# Mutating a minibinder against a Gemmatimonadota SCP2 domain-containing protein

The binder covered a largely nonpolar patch of helices and loops on its target, an SCP2 domain-containing protein from Gemmatimonadota.

Target sequence: MMHDLFSADGLAAWRLRLDASPAFRDAARDWSGTLVLRERGGGPVVRRTWIELDDGRLGALRAADDHDEASAEFVLEGSPETWRGLVLGSRDLAAAALAGDVALQRGSIWKLIPHVKAASSLLAAARADDGHS

Starting binder, 92 residues: SEEEEEEEEAEEMEELLEEIAEILIDIAEEVMEESDDAEETEELMEKFVKKLVKEMLEDFNGNKELLEKFEKKVMSSVRKKARRFMRRRRRQ

Modelled complex:
Amino acid sequence: MMHDLFSADGLAAWRLRLDASPAFRDAARDWSGTLVLRERGGGPVVRRTWIELDDGRLGALRAADDHDEASAEFVLEGSPETWRGLVLGSRDLAAAALAGDVALQRGSIWKLIPHVKAASSLLAAARADDGHS
Amino acid sequence: SEEEEEEEEAEEMEELLEEIAEILIDIAEEVMEESDDAEETEELMEKFVKKLVKEMLEDFNGNKELLEKFEKKVMSSVRKKARRFMRRRRRQ
């Protein structure tokens, strides 16, 4: 079952997985900042998610509004299909970014590049992993 | 001193650019393997690196020479990997 990066239920599940992920914590070491994910073309309301990172620890993880988007260090935008692929692992984040399927709408490209592996791990953690044993 | 500060800033920027270059070259190689299209990957990387360099000129009040060196290094390495990838494909 796929978990939605933009719904209340999806965010609740995502937080639990991130809090329990040593892999994410290790990958996100030395990354502190704020990130908004934005869903392109999903209807009349633009869905957005606010993410706070503090040296490998997750802070707030919640729906974002216009104020959050204007204040975030990075805003990443993609279609629903792109976000689904990144969560499921059928798309690679770096490849999607090079192809233009993930767009950096706010923030400095050079500041984000060192955190690509952390961002990949962040997204991968949203996947319901039934291989957990 | 001003001289020591200037040398430190240049060294810090050069170290940053080396780190970014290594990451970008690794990304290009990974994307070539996944897409099985070295020519397209090279084109996408060229567009991306040009955009990145333009941004860095604006952000850093441009050390143009260092950024041109960075761009050349990344693209030279990507082109080299693209040619190696295509040669491997011909043998297979």

All structures and binding outcomes were computational estimates, and none was measured. Each step mutated the incumbent, the best binder so far, and was compared with it.

## Step 1: p.Leu44Pro, p.Phe48Leu, p.Glu55Arg, p.Phe60Asn

Binder Leu44 touched target Leu98, Phe48 met Leu98, Ile109 and Ile113, and Phe60 lay against Trp110. Glu55 hydrogen-bonded to the target backbone at Ile109 and Trp110. In silico, the mutations lowered affinity sharply. Leu48 kept only Leu98, Arg55 grazed Ile109, and Asn60 lost contact. Reduced packing and a proline within helix 2 may both have contributed.

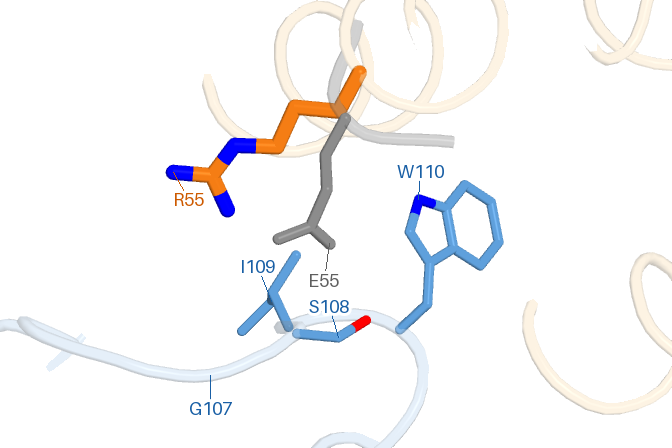
p.Glu55Arg beside target Ser108, Ile109 and Trp110, with the old side chain gray, the new one orange and target residues blue. Throughout, dashed lines are the polar contacts of just the one model drawn; the description keeps to bonds found in a majority of the models.

## Step 2: p.Ile27Val, p.Leu44Met

Binder Ile27, in helix 1, touched target Ala94, and Leu44 touched Leu98. Against the incumbent, the variant roughly tied on predicted affinity. Both contacts survived, and Met44 also reached target Ala99. These conservative swaps apparently preserved the fit.

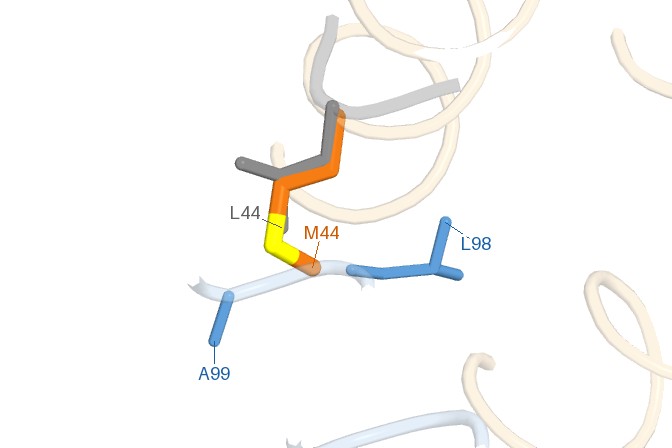
p.Leu44Met beside target Leu98 and Ala99.

## Step 3: p.Ile20Ala, p.Glu34Asn

Binder Ile20 rested on target Trp110 and Ile113, while Glu34 sat near the similarly charged Asp92. Versus the incumbent, the variant was predicted to be the weaker binder. Ala20 kept only Trp110, and binder Phe48 also lost Ile113. Thinner packing probably outweighed any relief of repulsion by Asn34.

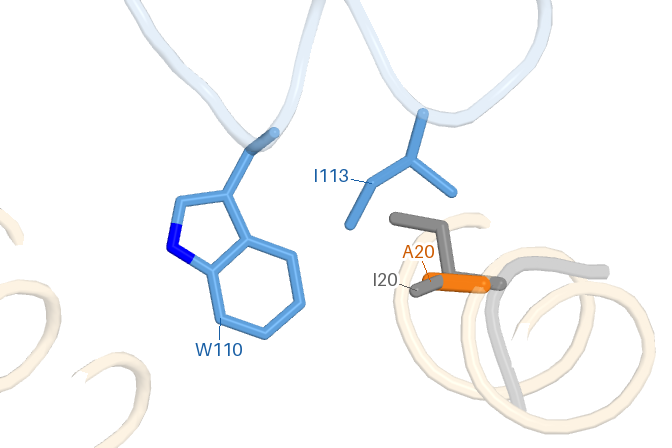
p.Ile20Ala beside target Trp110 and Ile113.

## Step 4: p.Glu34His, p.Glu55Asp

Binder Glu34 neighboured target Asp92, and Glu55 bonded to the backbone of Ile109 and Trp110. Adding the mutations was expected to leave binding about the same. His34 made no lasting contact, and the shorter Asp55 lost the hydrogen bonds. Either those bonds mattered little or removing the repulsion compensated.

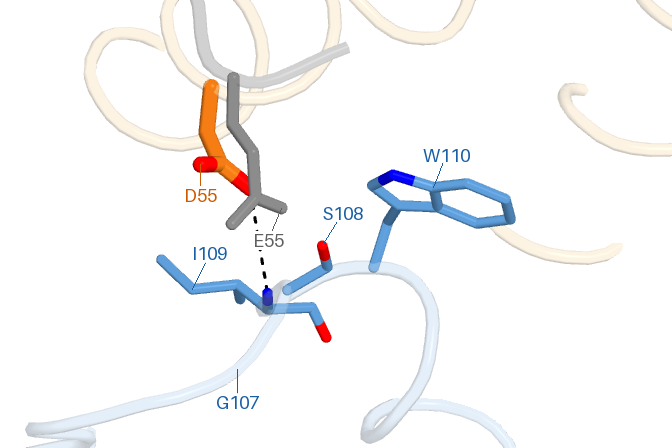
p.Glu55Asp beside target Ser108, Ile109 and Trp110.

## Step 5: p.Glu19Ala, p.Ile20Ser, p.Leu52Ile, p.Phe60Tyr

Binder Glu19 grazed target Pro114. Ile20, Leu52 and Phe60 surrounded target Trp110, with the first two also touching Ile113. The mutations made modelled binding much weaker. Ser20 only brushed its partners, Ile52 left Trp110, and Tyr60 moved to a hydrogen bond with target Ser108. Uncovering the large tryptophan ring was the likely cost.

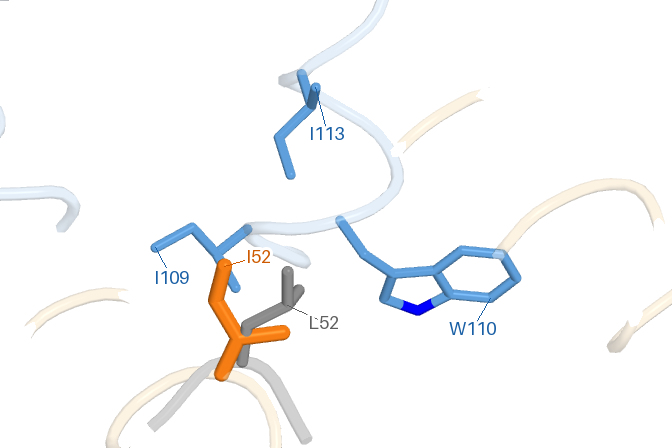
p.Leu52Ile beside target Ile109, Trp110 and Ile113.

## Step 6: p.Phe48Pro, p.Lys51Arg

Binder Phe48 bridged target Leu98, Ile109 and Ile113, and Lys51 leaned on Ile109. Set against the incumbent, the variant showed far inferior predicted binding. No reliable complex emerged. Proline plausibly both removed central packing and distorted helix 2.

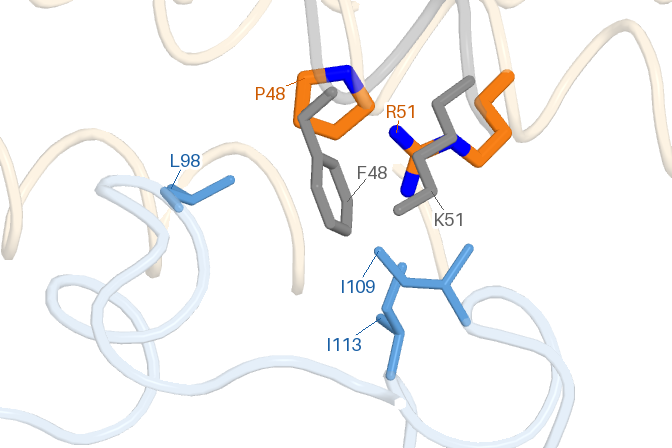
p.Phe48Pro and p.Lys51Arg beside target Leu98, Ile109 and Ile113.

## Step 7: p.Glu19Lys, p.Ile27Asn, p.Glu34Gln, p.Phe48Asn

Binder Glu19 and Glu34 lay near target Pro114 and Asp92, respectively. Ile27 touched target Ala94, and Phe48 met Leu98, Ile109 and Ile113. In silico, affinity fell steeply. The binder could not be placed with confidence, perhaps because two polar asparagines now faced nonpolar surface.

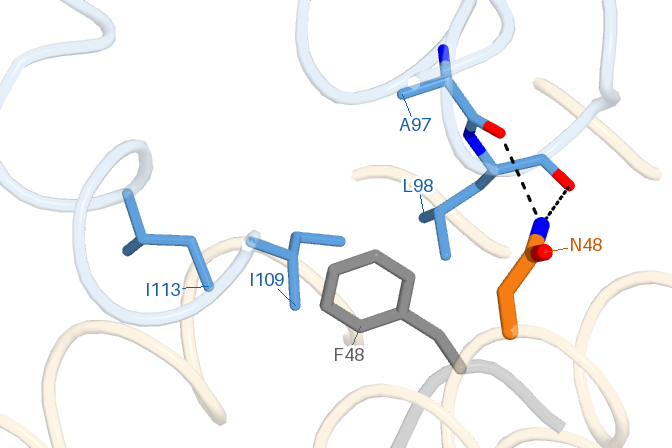
p.Phe48Asn beside target Leu98, Ile109 and Ile113.

## Step 8: p.Thr41Val, p.Leu44Gln

In binder helix 2, Thr41 had no steady partner, and Leu44 touched target Leu98. Against the incumbent, the variant won on predicted affinity, and both mutations were carried forward. Val41 stayed off the target, Gln44 still touched Leu98, and target Ala94 passed from binder Ile27 to Val31. These small shifts did not explain the gain.

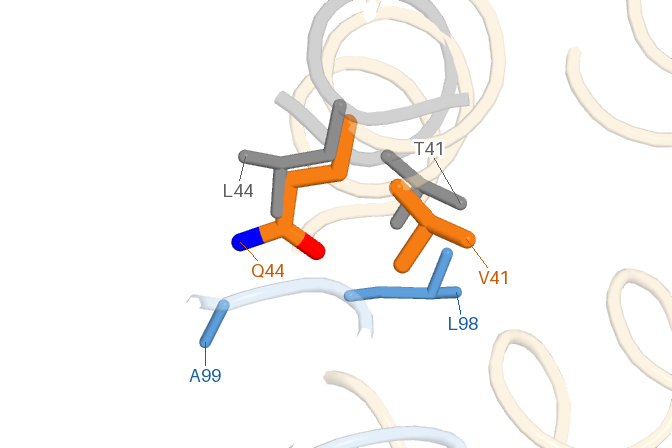
p.Leu44Gln and p.Thr41Val, with target Leu98 and Ala99.

## Step 9: p.Leu16Glu, p.Glu55Ala

Binder Leu16 lay against target Trp110, and Glu55 bonded to the backbone there and at Ile109. Versus the incumbent, the variant was computed to be the weaker binder. Glu16 only grazed Trp110, Ala55 lost contact, and binder Lys51 left Ile109. Since step 4 tolerated losing those bonds, replacing nonpolar Leu16 with a charge may have mattered, though neither mutation was isolated.

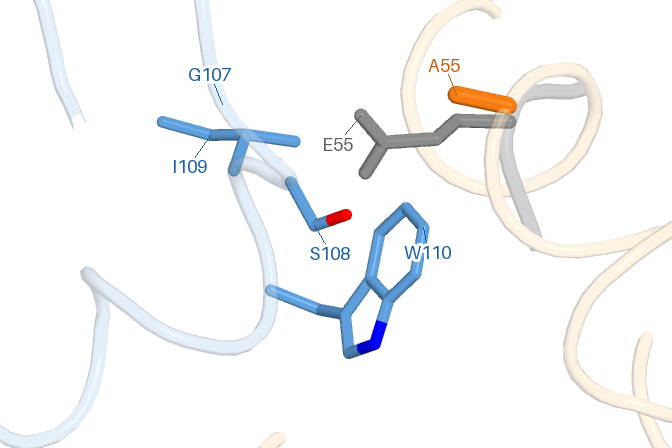
p.Glu55Ala beside target Ser108, Ile109 and Trp110.

## Step 10: p.Glu30Asp, p.Met45Phe

In the incumbent, Glu30 formed a salt bridge with target Lys117, and Met45 touched Leu98. Adding the mutations was predicted to make little difference to binding. Asp30 lost the bridge, while Phe45 kept Leu98, suggesting a dispensable ion pair and room for a ring.

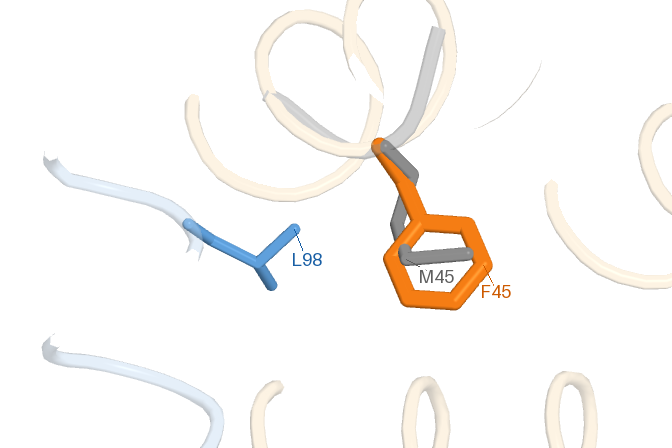
p.Met45Phe beside target Leu98.

## Step 11: p.Ile23Leu, p.Phe48Met

Binder Ile23 touched target Ile113 and Pro114, and Phe48 spanned Leu98, Ile109 and Ile113. The mutations left modelled binding essentially unchanged. Leu23 kept both partners, and Met48 lost only Ile113. A long nonpolar side chain apparently could stand in for the ring.

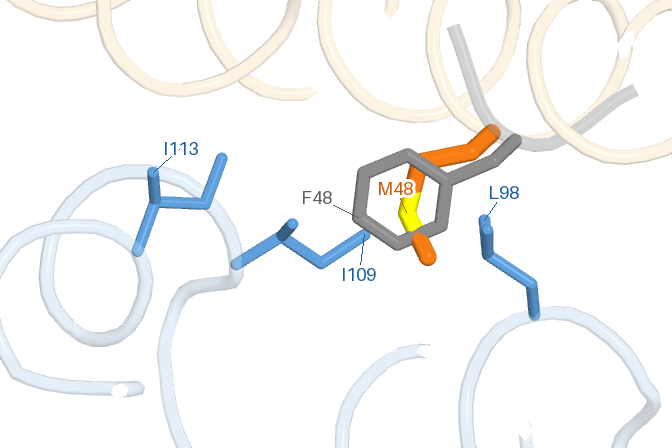
p.Phe48Met beside target Leu98, Ile109 and Ile113.

## Step 12: p.Ala10Val, p.Ile20Leu, p.Ala38Pro, p.Asn61Pro

Of these binder residues, only Ile20 steadily touched the target, at Trp110 and Ile113. Set against the incumbent, the variant showed superior predicted binding, and all four mutations were kept. Leu20 rested on Ile113 and Pro114, while the others stayed off the target. Leucine may have fitted better, or the prolines, early in helix 2 and in a loop, may have stiffened the binder.

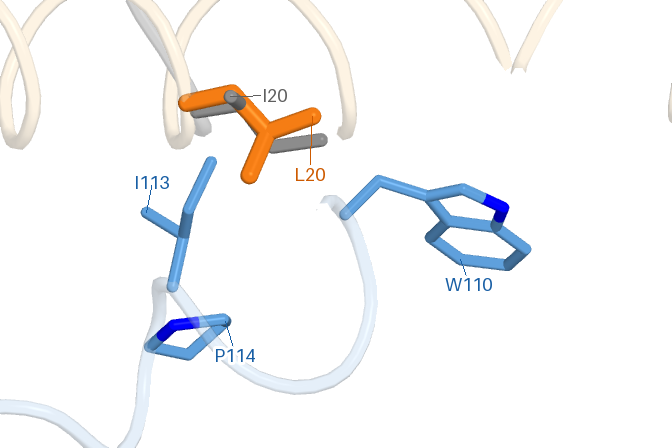
p.Ile20Leu beside target Trp110, Ile113 and Pro114.

## Step 13: p.Ile23Tyr, p.Glu55Leu, p.Met56Phe, p.Asp59Met

Binder Ile23 touched target Ile113 and Pro114, and Glu55 bonded to the Ile109 backbone. Met56 lay against target Trp110, to which Asp59 hydrogen-bonded. In silico, the mutations greatly lowered affinity. No dependable binding mode appeared. Crowding by the new rings and loss of hydrogen-bonding groups were possible causes.

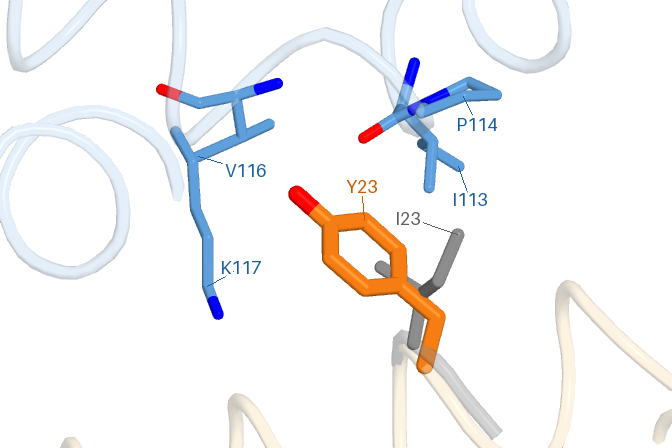
p.Ile23Tyr, overlaid on the incumbent's pose, beside target Ile113 and Pro114.

## Step 14: p.Leu16Glu, p.Lys51Gln, p.Leu52Trp, p.Glu55Gln

Binder Leu16 touched target Trp110, Lys51 and Glu55 met Ile109, and Leu52 nestled among Ile109, Trp110 and Ile113. Against the incumbent, the variant lost heavily on predicted affinity. Its placement was uncertain. Trp52 may have overfilled its site, compounding the loss of Leu16.

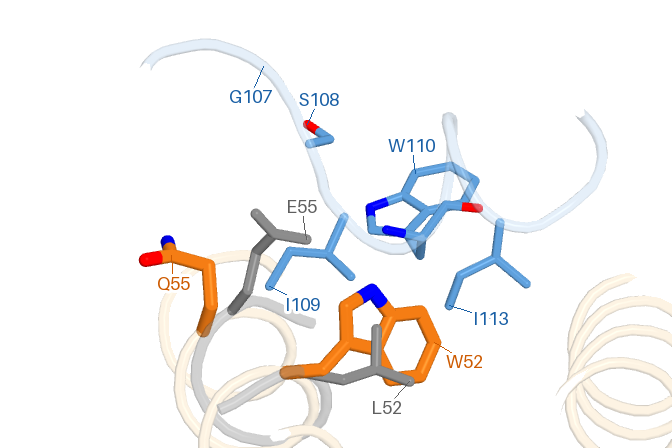
p.Leu52Trp and p.Glu55Gln, overlaid on the incumbent's pose, beside target Ile109, Trp110 and Ile113.

## Step 15: p.Glu4Asn, p.Met32Ile, p.Ser35Ala, p.Arg88Glu

These binder positions, in helix 1, a loop and helix 3, had no lasting target contacts. Versus the incumbent, the variant was predicted to be about as good a binder. The replacements also stayed clear of the target, which probably explained the tie.

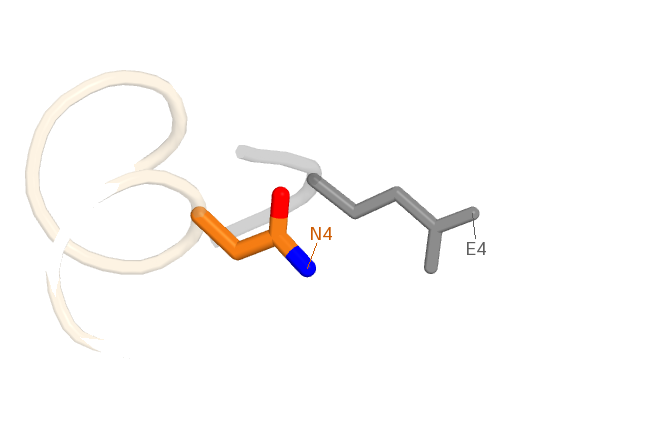
p.Glu4Asn, with no target residue close enough to draw.

## Step 16: p.Leu20Tyr, p.Val31Ala, p.Lys51Asp, p.Glu55Lys

Binder Leu20 touched target Ile113 and Pro114, Val31 covered Ala94, Ala95 and Leu98, and Lys51 and Glu55 met Ile109. Adding the mutations was expected to make binding much weaker. Tyr20 gained packing and a backbone hydrogen bond at target Trp110, but binder Leu16, Asp59 and Phe60 all lost that residue. Ala31 kept only Ala95, and positions 51 and 55 disengaged. The losses apparently outweighed the new bond.

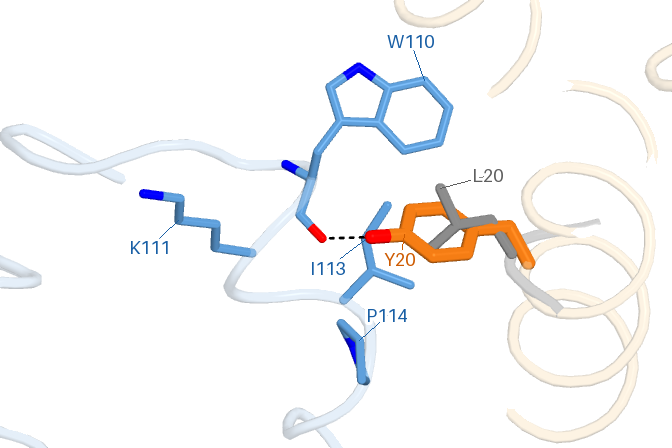
p.Leu20Tyr beside target Trp110, Ile113 and Pro114.

## The final design

The step 12 variant was best overall, with a confidently modelled interface and better predicted binding than the start. It carried p.Ala10Val, p.Ile20Leu, p.Ala38Pro, p.Thr41Val, p.Leu44Gln and p.Asn61Pro.

Final sequence: SEEEEEEEEVEEMEELLEELAEILIDIAEEVMEESDDPEEVEEQMEKFVKKLVKEMLEDFPGNKELLEKFEKKVMSSVRKKARRFMRRRRRQ

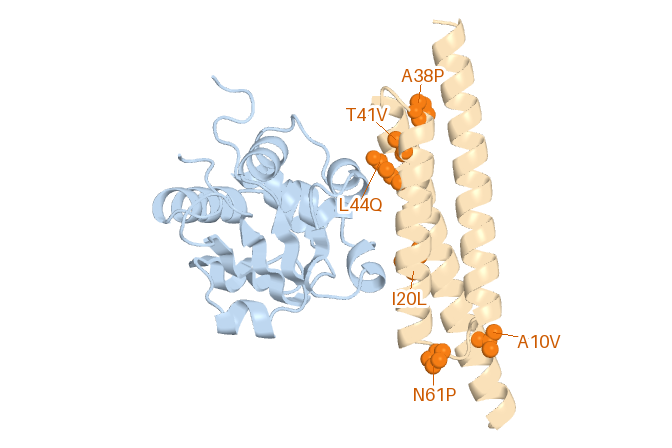
The final complex, with the target pale blue, the binder pale orange and side chains differing from the start as orange spheres.

## What the target wanted

The predictions favored nonpolar cover over target Leu98, Ile109, Trp110, Ile113 and Pro114. In binder helix 1, that meant leucine at 16, leucine or isoleucine at 20 and 23, and aliphatic residues at 27 and 31. Phenylalanine or methionine suited 45 and 48, while 44 accepted glutamine. Leu52, Met56 and Phe60 surrounded target Trp110, with Asp59 supplying a hydrogen bond. Binder Glu55 bonded to the target backbone, although one variant tied without those bonds.

The predictions disfavored variants with small or polar residues at 16, 20 or 48, proline at 44 or 48, or bulky rings at 20, 23 or 52. Every mutation came with others, so these preferences remained inferences.